# Reading mutations in an antibody Fv against SecB

The target is the protein-export chaperone SecB: MKINLLKNKIRSLTLTPETTPVKGKKKNIETVDAKIELNNEVYLNKKNKNLFRVKYRLHVSIPHSVIIEMEYDFDFKAEEEVDETIAQSVTLRSAVPNLVYPYIKVYVEQLMTMSGYGQIPLPFVDFNEHPLPSNTQEN

The starting Fv, numbered sequentially along each chain: VH: QVQLVQSGAEVKKPGASVKVSCKAFGYTDFTKKIHWVRQAPGQGLEWVGWIIIGLDKTNYAQKFQGRVTMTRDTSISTAYMELSRLRSDDTAVYYCARSFRRPQAPGEFDYWGQGTMVTVSS VL: DIQMTQSPSSVSASVGDRVTIACRASQSIDEELNWYQQRPGKAPQLLIYAAEWLKSGVPSRFSGSGSGTDFTLTINSLQPEDFATYYCQQMLSYPVTFGGGTKLEIK

Modelled complex:
């Protein structure tokens, strides 16, 4: 199904220093792996059934350095009317995250760099190979 | 799948304290905001406060300042709410609820615990 | 503090009816308004996010509208499972405030 991104809006963004003491002689913090979690929630619009909103929630934790949390809303227009089945669709699990993740990746990486936490790249992800899980309980 | 599970019902006398727990399953992140909301029988919803589990940071509604303490145990992903010097008008169902909003603004509460009935009677 | 005023406090209706519930904020909150459904003996559940966006899995007979200070929840063609209490909640600023609730009962 063809979709177009109409707009995006950050709903919240926090950067929190993570000050857990480094134990022993482990002072090379930039080699510690980041823990990254990305979730979504889908919302439909009764007034225009071609519209849907996807909220992305990102959590990035870098031990002894920083925690970044972001809620990011993305509004899409589909060429077909959407209903509740979109939450389990290839569109939401693969196509949408492939369009959205580059925005998230660039924002977080620039935020870290400009805030003095160094250049820690987030991974590239192909959501065709690694679809996001469905956000429903029936499965 | 996110799920919030609360401790069982409590019966207390006036002047006592109660401690209600809320365990988060399926998402173990330190920085989640857990809100506490209560509902007296036949009444509406009343916000008590929040805790950020990962940062041990709290914010209490003015009405409850000095009587409520929110704590956490990150090793078991559990938030606690303790209310002291109980009065009969503290009889209510106490819910925990999750949001991802920043500390300066509430968000939507997308997941709720099942509620804990606290009864305060002489 | 932002006061949320909900009306009516209760409404009696029949299956198939159209019901409208209003929520007013004491100051502009843009679209920062959520709706919750609470069935008897259950926790509230998010129904509508940011004034007009239905949570996935919510029946299409529900709709939300409004911005600024005046908001409306509408249920078209009421079903037996819709008899519950409905709450609005502003998400603009602390403290968190809810409307007083609207109890929807079978006529």
């Amino acid at each position: 199904m063809k979709i177009n991104l109409l707009k995006n809006k950050i709903r919240s963004l926090t950067l929190t220093p993570e000050t857990t003491p480094v134990k022993g002689k482990k002072k090379n913090i930039e080699t510690v792996d980041a823990k990254i979690e990305l979730n979504n929630e889908v919302y439909l619009n009764k007034k225009n059934k071609n519209l849907f909103r996807v909220k992305y929630r990102l959590h990035v934790s870098i031990p002894h350095s920083v925690i970044i949390e972001m809620e990011y809303d993305f509004d899409f227009k589909a060429e077909e009317e959407v209903d509740e089945t979109i939450a389990q669709s290839v569109t939401l699990r693969s196509a949408v995250p492939n369009l959205v993740y580059p925005y998230i990746k660039v924002y977080v990486e620039q935020l870290m760099t400009m805030s003095g936490y160094g250049q820690i790249p987030l991974p590239f992800v192909d959501f065709n190979e690694h679809p996001l899980p469905s956000n429903t309980q029936e499965n | 799948q996110v799920q919030l599970v609360q401790s069982g019902a409590e019966v207390k006398k006036p002047g006592a304290s109660v401690k209600v727990s809320c365990k988060a399953f399926g998402y173990t992140d330190f920085t989640k905001k857990i809100h506490w909301v209560r509902q007296a029988p036949g009444q509406g919803l009343e916000w008590v406060g929040w805790i950020i589990i990962g940062l041990d940071k709290t914010n209490y509604a003015q009405k409850f300042q000095g009587r409520v303490t929110m704590t956490r145990d990150t090793s078991i992903s559990t938030a606690y709410m303790e209310l002291s010097r109980l009065r009969s008008d503290d009889t209510a169902v106490y819910y925990c609820a999750r949001s991802f909003r920043r500390p300066q603004a509430p968000g939507e509460f997308d997941y709720w615990g099942q509620g804990t009935m606290v009864t305060v009677s002489s | 503090d932002i006061q949320m005023t909900q009306s009516p406090s209760s409404v009696s209706a029949s299956v198939g009816d159209r019901v409208t519930i209003a929520c007013r904020a004491s100051q502009s909150i843009d679209e920062e308004l959520n709706w919750y459904q609470q069935r008897p003996g259950k926790a509230p559940q998010l129904l509508i996010y940011a004034a007009e966006w239905l949570k996935s899995g919510v029946p299409s007979r529900f709709s939300g509208s409004g911005s600024g200070t005046d908001f409306t929840l509408t249920i078209n063609s009421l079903q037996p499972e819709d008899f519950a209490t409905y709450y609005c909640q502003q998400m603009l600023s602390y403290p968190v405030t809810f409307g007083g609730g609207t109890k929807l009962e079978i006529k």

All structures and binding effects here are computed, and only experiments could confirm them.

## Heavy-chain D29→P and light-chain K55→R

Problem: With the starting design as the baseline, what follows from heavy-chain D29→P in CDR-H1 and light-chain K55→R in CDR-L2?

Solution: Predicted binding is improved, and both mutations enter the baseline. Proline gives up the aspartate's hydrogen bond and packing with target H59, but removes a negative charge near target E69. Arginine still rests against target Y43 and adds a salt bridge to target E41. Better charge matching at either site could explain the gain.

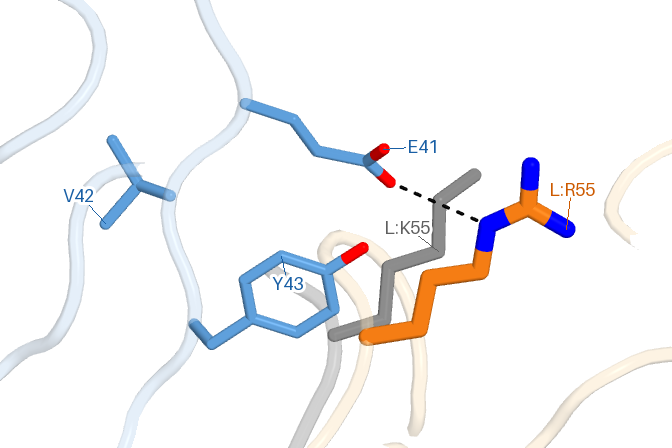
Light-chain K55→R, with the old side chain in gray, the new one in orange, and target E41, V42 and Y43 in blue. In every panel, a dashed line is a polar contact in that particular model; a bond that most other predictions lack is treated as absent in the text.

## Heavy-chain G54→K

Problem: What does heavy-chain G54→K do in CDR-H2?

Solution: It is expected to enhance affinity and is carried forward. Neither residue touches the target steadily. Elsewhere, the backbones of heavy-chain P29 and T31 gain hydrogen bonds to target H59 and E69, respectively. Target R57 loses both its salt bridge with heavy-chain D110 and its proximity to the like-charged heavy-chain R98. The benefit may be indirect, as local contacts do not explain it.

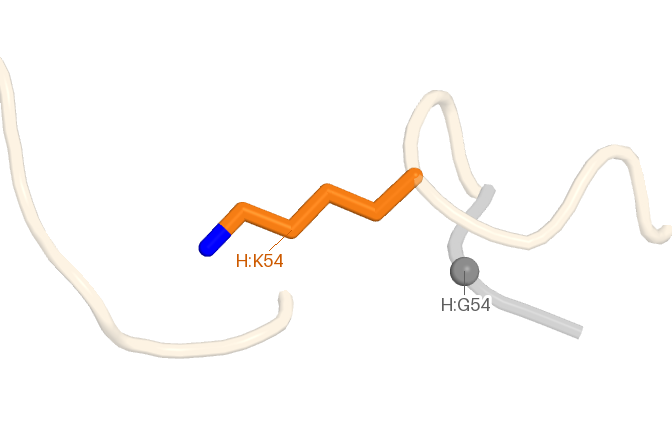
Heavy-chain G54→K, with no target residue near enough to draw.

## Light-chain E32→I

Problem: How does the candidate with light-chain E32→I in CDR-L1 fare?

Solution: Predicted binding is greatly reduced, so the baseline stands. Glutamate forms a salt bridge with target R11, which nonpolar isoleucine cannot replace. Heavy-chain R101 also loses its backbone hydrogen bond to target S12, and heavy-chain E108 its salt bridge to target K55, suggesting that the glutamate helps seat CDR-H3.

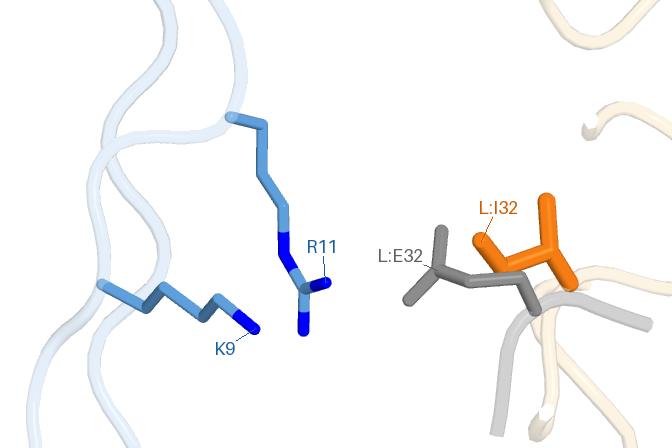
Light-chain E32→I beside target K9 and R11.

## Heavy-chain T31→K and light-chain W53→Y

Problem: Suppose heavy-chain T31→K in CDR-H1 accompanies light-chain W53→Y in CDR-L2. What happens?

Solution: Expected affinity falls sharply, and neither mutation is kept. In the baseline, threonine hydrogen-bonds to target E69, while tryptophan covers a broad target patch that includes Y43, L51, F52 and R53. The candidate cannot be placed reliably, so its contacts are unknown. A smaller ring may cover that patch poorly, or the long lysine may not fit.

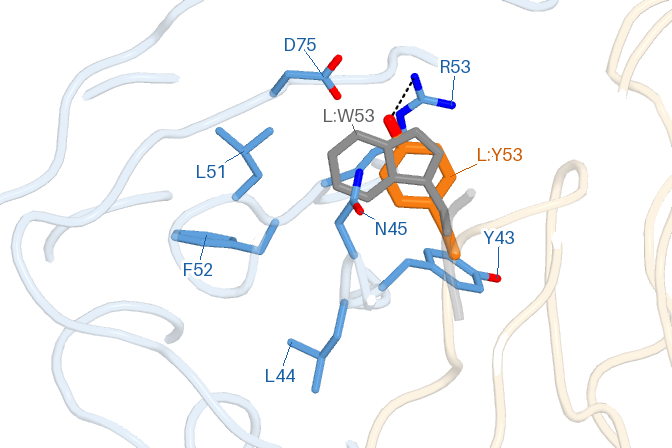
Light-chain W53→Y among target residues including Y43, L51, F52 and R53.

## Heavy-chain F100→D and R101→Y

Problem: What comes of heavy-chain F100→D and R101→Y, side by side in CDR-H3?

Solution: The pair improves predicted binding and joins the baseline. Phenylalanine lies against target R57; aspartate keeps that contact and adds a salt bridge, while heavy-chain E108 loses its own bridge to that arginine. Tyrosine preserves the backbone hydrogen bond to target S12 and adds packing against target T14. Together these gains apparently outweigh placing aspartate near the acidic target E71.

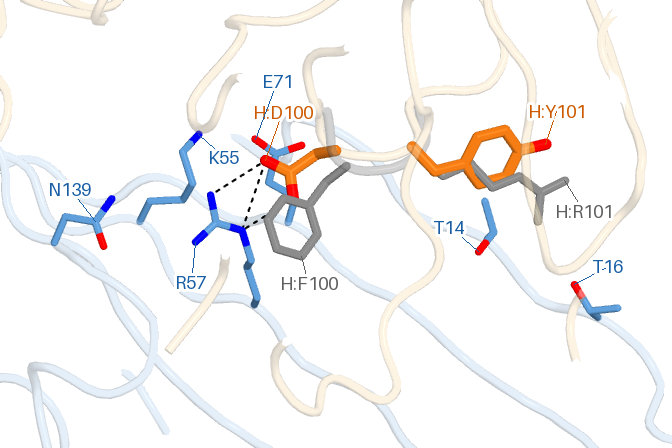
Heavy-chain F100→D and R101→Y with target T14, K55, R57 and E71.

## Heavy-chain K32→Y and Y101→R

Problem: What if heavy-chain K32→Y in CDR-H1 is combined with the reversal Y101→R in CDR-H3?

Solution: Predicted binding drops steeply, and the baseline stays. Tyrosine removes a positive charge near target R57 but finds no lasting contact. Arginine retains the contacts with target S12 and T14. Salt bridges disappear elsewhere, between heavy-chain R102 and target E71 and between light-chain E52 and target K47. The damage may therefore be indirect, and neither mutation can be singled out.

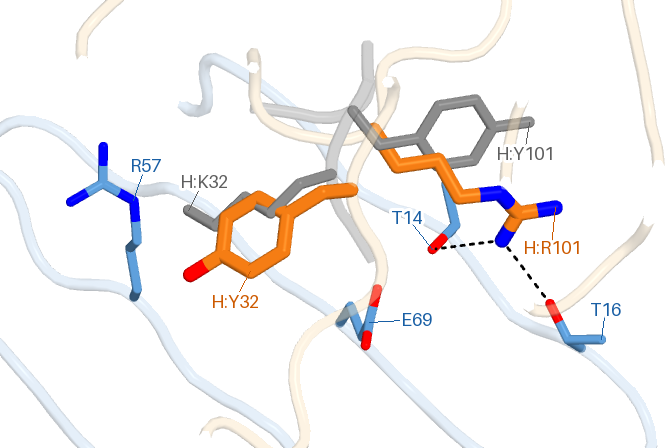
Heavy-chain K32→Y and Y101→R with target T14, T16, R57 and E69.

## Heavy-chain R98→T and light-chain M91→S

Problem: What is the effect of heavy-chain R98→T in CDR-H3 with light-chain M91→S in CDR-L3?

Solution: This candidate is expected to reduce affinity greatly and is set aside. Arginine has no steady target contact, methionine only grazes target R11, and neither replacement engages SecB. The salt bridge from light-chain E52 to target K47 is lost, but contacts explain little here. The larger side chains may support the antibody's own loops.

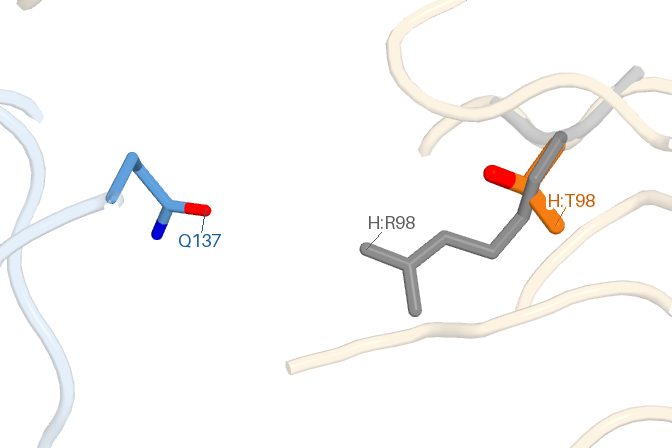
Heavy-chain R98→T near target Q137.

## Heavy-chain D100→F and light-chain R55→Y

Problem: How do heavy-chain D100→F in CDR-H3 and light-chain R55→Y in CDR-L2 compare with the baseline?

Solution: Predicted binding is reduced, so the charged residues remain. Phenylalanine still touches target R57 and tyrosine touches target E41, but both salt bridges are gone. Others appear, including one from light-chain E31 to target R11, without making up the difference. Complementary charge seems preferable to aromatic packing at one or both sites.

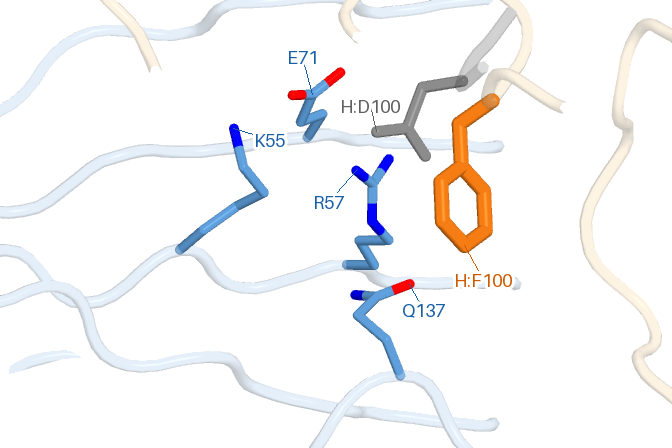
Heavy-chain D100→F with target K55, R57 and E71.

## Heavy-chain F30→V and Y111→T

Problem: Where do heavy-chain F30→V in CDR-H1 and Y111→T in CDR-H3 lead?

Solution: They lower expected affinity and are not retained. Phenylalanine spans target E37, N39, R57, L58 and H59, whereas valine reaches only target R57 and E69. Threonine loses the tyrosine's hydrogen bond to the backbone of target E138. Either loss could matter, even though heavy-chain Y27 picks up contact with target E37.

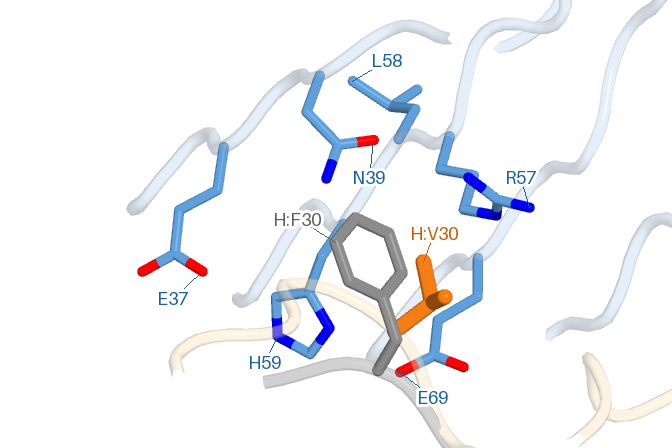
Heavy-chain F30→V with target E37, N39, R57, L58, H59 and E69.

## Heavy-chain F30→W and light-chain Y49→W

Problem: What about heavy-chain F30→W in CDR-H1 together with light-chain Y49→W in the framework?

Solution: Modelled binding is much weaker, and both are dropped. No dependable bound structure emerges. The baseline tyrosine hydrogen-bonds to target R11, K55 and D73, and tryptophan lacks its hydroxyl. The other tryptophan may crowd the phenylalanine's site around target R57 and H59, though the two effects cannot be separated.

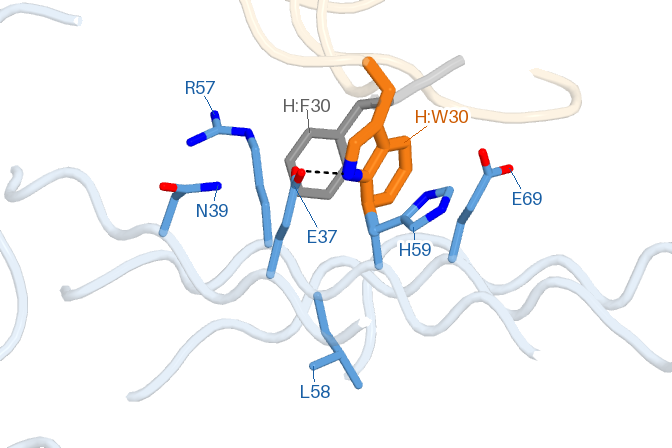
Heavy-chain F30→W near target E37, N39, R57 and H59.

## Heavy-chain Y111→G

Problem: What does heavy-chain Y111→G in CDR-H3 do on its own?

Solution: Predicted binding is essentially unchanged, and the baseline keeps tyrosine. The hydrogen bond to the backbone of target E138 disappears, while light-chain Y49 gains contact with target R53. That bond appears dispensable, which points toward heavy-chain F30→V as the costly partner of Y111→T, although glycine and threonine need not behave alike.

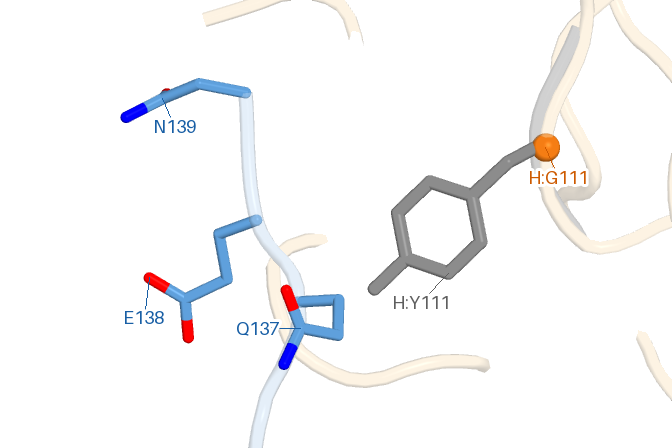
Heavy-chain Y111→G beside target Q137, E138 and N139.

## Heavy-chain D100→K and light-chain E32→W

Problem: How does the design respond to heavy-chain D100→K in CDR-H3 plus light-chain E32→W in CDR-L1?

Solution: A large loss of affinity is predicted, and the baseline holds. The candidate's position on SecB is uncertain, but the mutations remove the acids that pair with target R57 and R11. Lysine may repel the former, while tryptophan offers no charge to the latter.

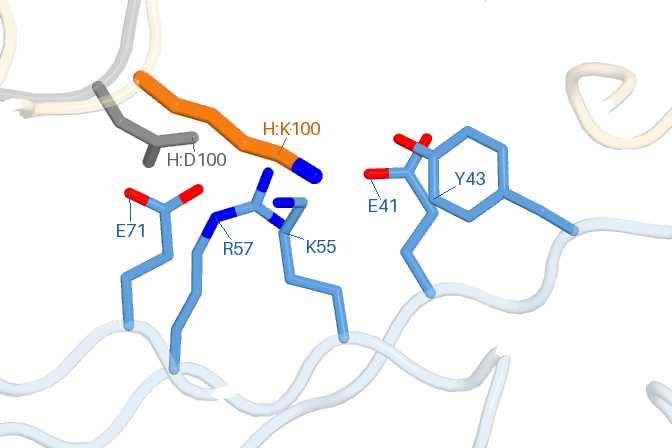
Heavy-chain D100→K laid onto the baseline's pose, with target K55, R57 and E71.

## Light-chain E32→Y

Problem: What results from light-chain E32→Y alone in CDR-L1?

Solution: Predicted binding is far weaker, so glutamate stays. The model settles on no trustworthy pose. Tyrosine can form hydrogen bonds but, like isoleucine, cannot reproduce the salt bridge to target R11. Negative charge is probably what this position needs.

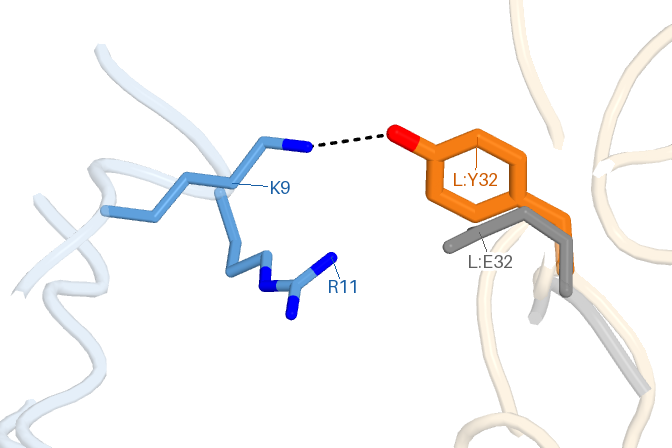
Light-chain E32→Y beside target K9 and R11.

## Heavy-chain Y101→F and light-chain R55→E

Problem: Consider heavy-chain Y101→F in CDR-H3 with light-chain R55→E in CDR-L2. What changes?

Solution: The pair is expected to reduce affinity severely and is discarded. Its placement is too uncertain to reveal contacts. Phenylalanine could in principle keep the tyrosine's backbone bond to target S12 and packing against target T14. The charge reversal is the likelier cause, since it sets an acid beside target E41, but it is not tested alone.

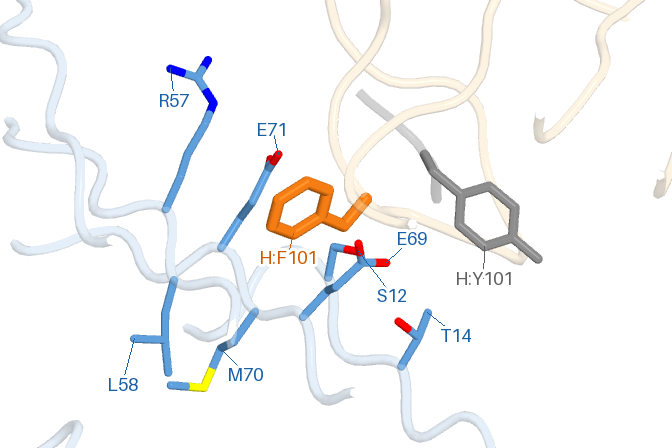
Heavy-chain Y101→F with target residues including S12, T14 and E71.

## Heavy-chain P103→Q and light-chain E52→D

Problem: What follows from heavy-chain P103→Q in CDR-H3 and light-chain E52→D in CDR-L2?

Solution: Predicted binding is reduced, and neither is adopted. Glutamine touches target T14 as proline does. Aspartate still hydrogen-bonds to target N45 but loses the salt bridge to target K47, perhaps because it is shorter. Losing proline's rigidity may also contribute.

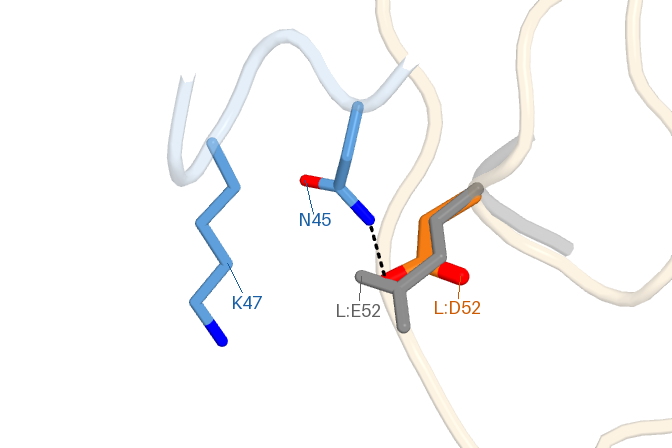
Light-chain E52→D with target N45 and K47.

## What SecB wants from a binder

The best design carries heavy-chain D29→P, G54→K, F100→D and R101→Y with light-chain K55→R, and its predicted binding is greatly improved over the start.

Its sequence: VH: QVQLVQSGAEVKKPGASVKVSCKAFGYTPFTKKIHWVRQAPGQGLEWVGWIIIKLDKTNYAQKFQGRVTMTRDTSISTAYMELSRLRSDDTAVYYCARSDYRPQAPGEFDYWGQGTMVTVSS VL: DIQMTQSPSSVSASVGDRVTIACRASQSIDEELNWYQQRPGKAPQLLIYAAEWLRSGVPSRFSGSGSGTDFTLTINSLQPEDFATYYCQQMLSYPVTFGGGTKLEIK

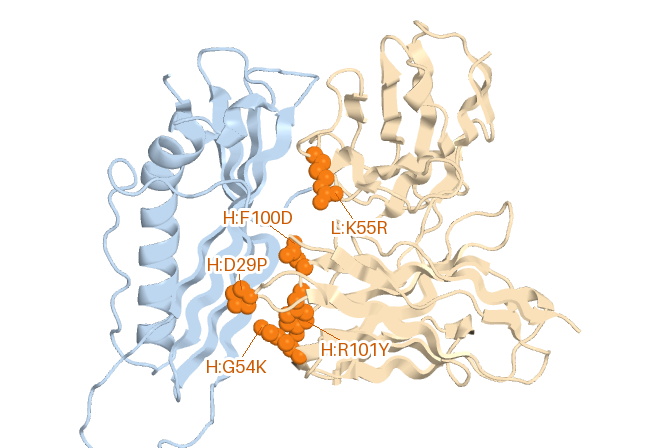
The final complex, with SecB in pale blue, the Fv in pale orange and side chains that differ from the start as orange spheres.

The predictions favor charges matched site by site. The clearest case is glutamate at light-chain 32, facing target R11. Paired mutations also support aspartate at heavy-chain 100 for target R57, arginine at light-chain 55 for target E41, and glutamate at light-chain 52 for target K47.

They also favor well-fitted aromatics on the target's strands, again judging from pairs: heavy-chain F30 against target R57 to H59, heavy-chain Y101 against target T14, light-chain W53 across the patch around target Y43, and light-chain Y49 bonding to target R11, K55 and D73. Heavy-chain Y111 appears to matter little.

The modelled results argue against neutralizing or reversing those charges, shortening light-chain E52, or resizing heavy-chain F30 and light-chain Y49 and W53. They also advise care with heavy-chain K32 and R98 and light-chain M91, since a residue with little target contact is not necessarily free to change.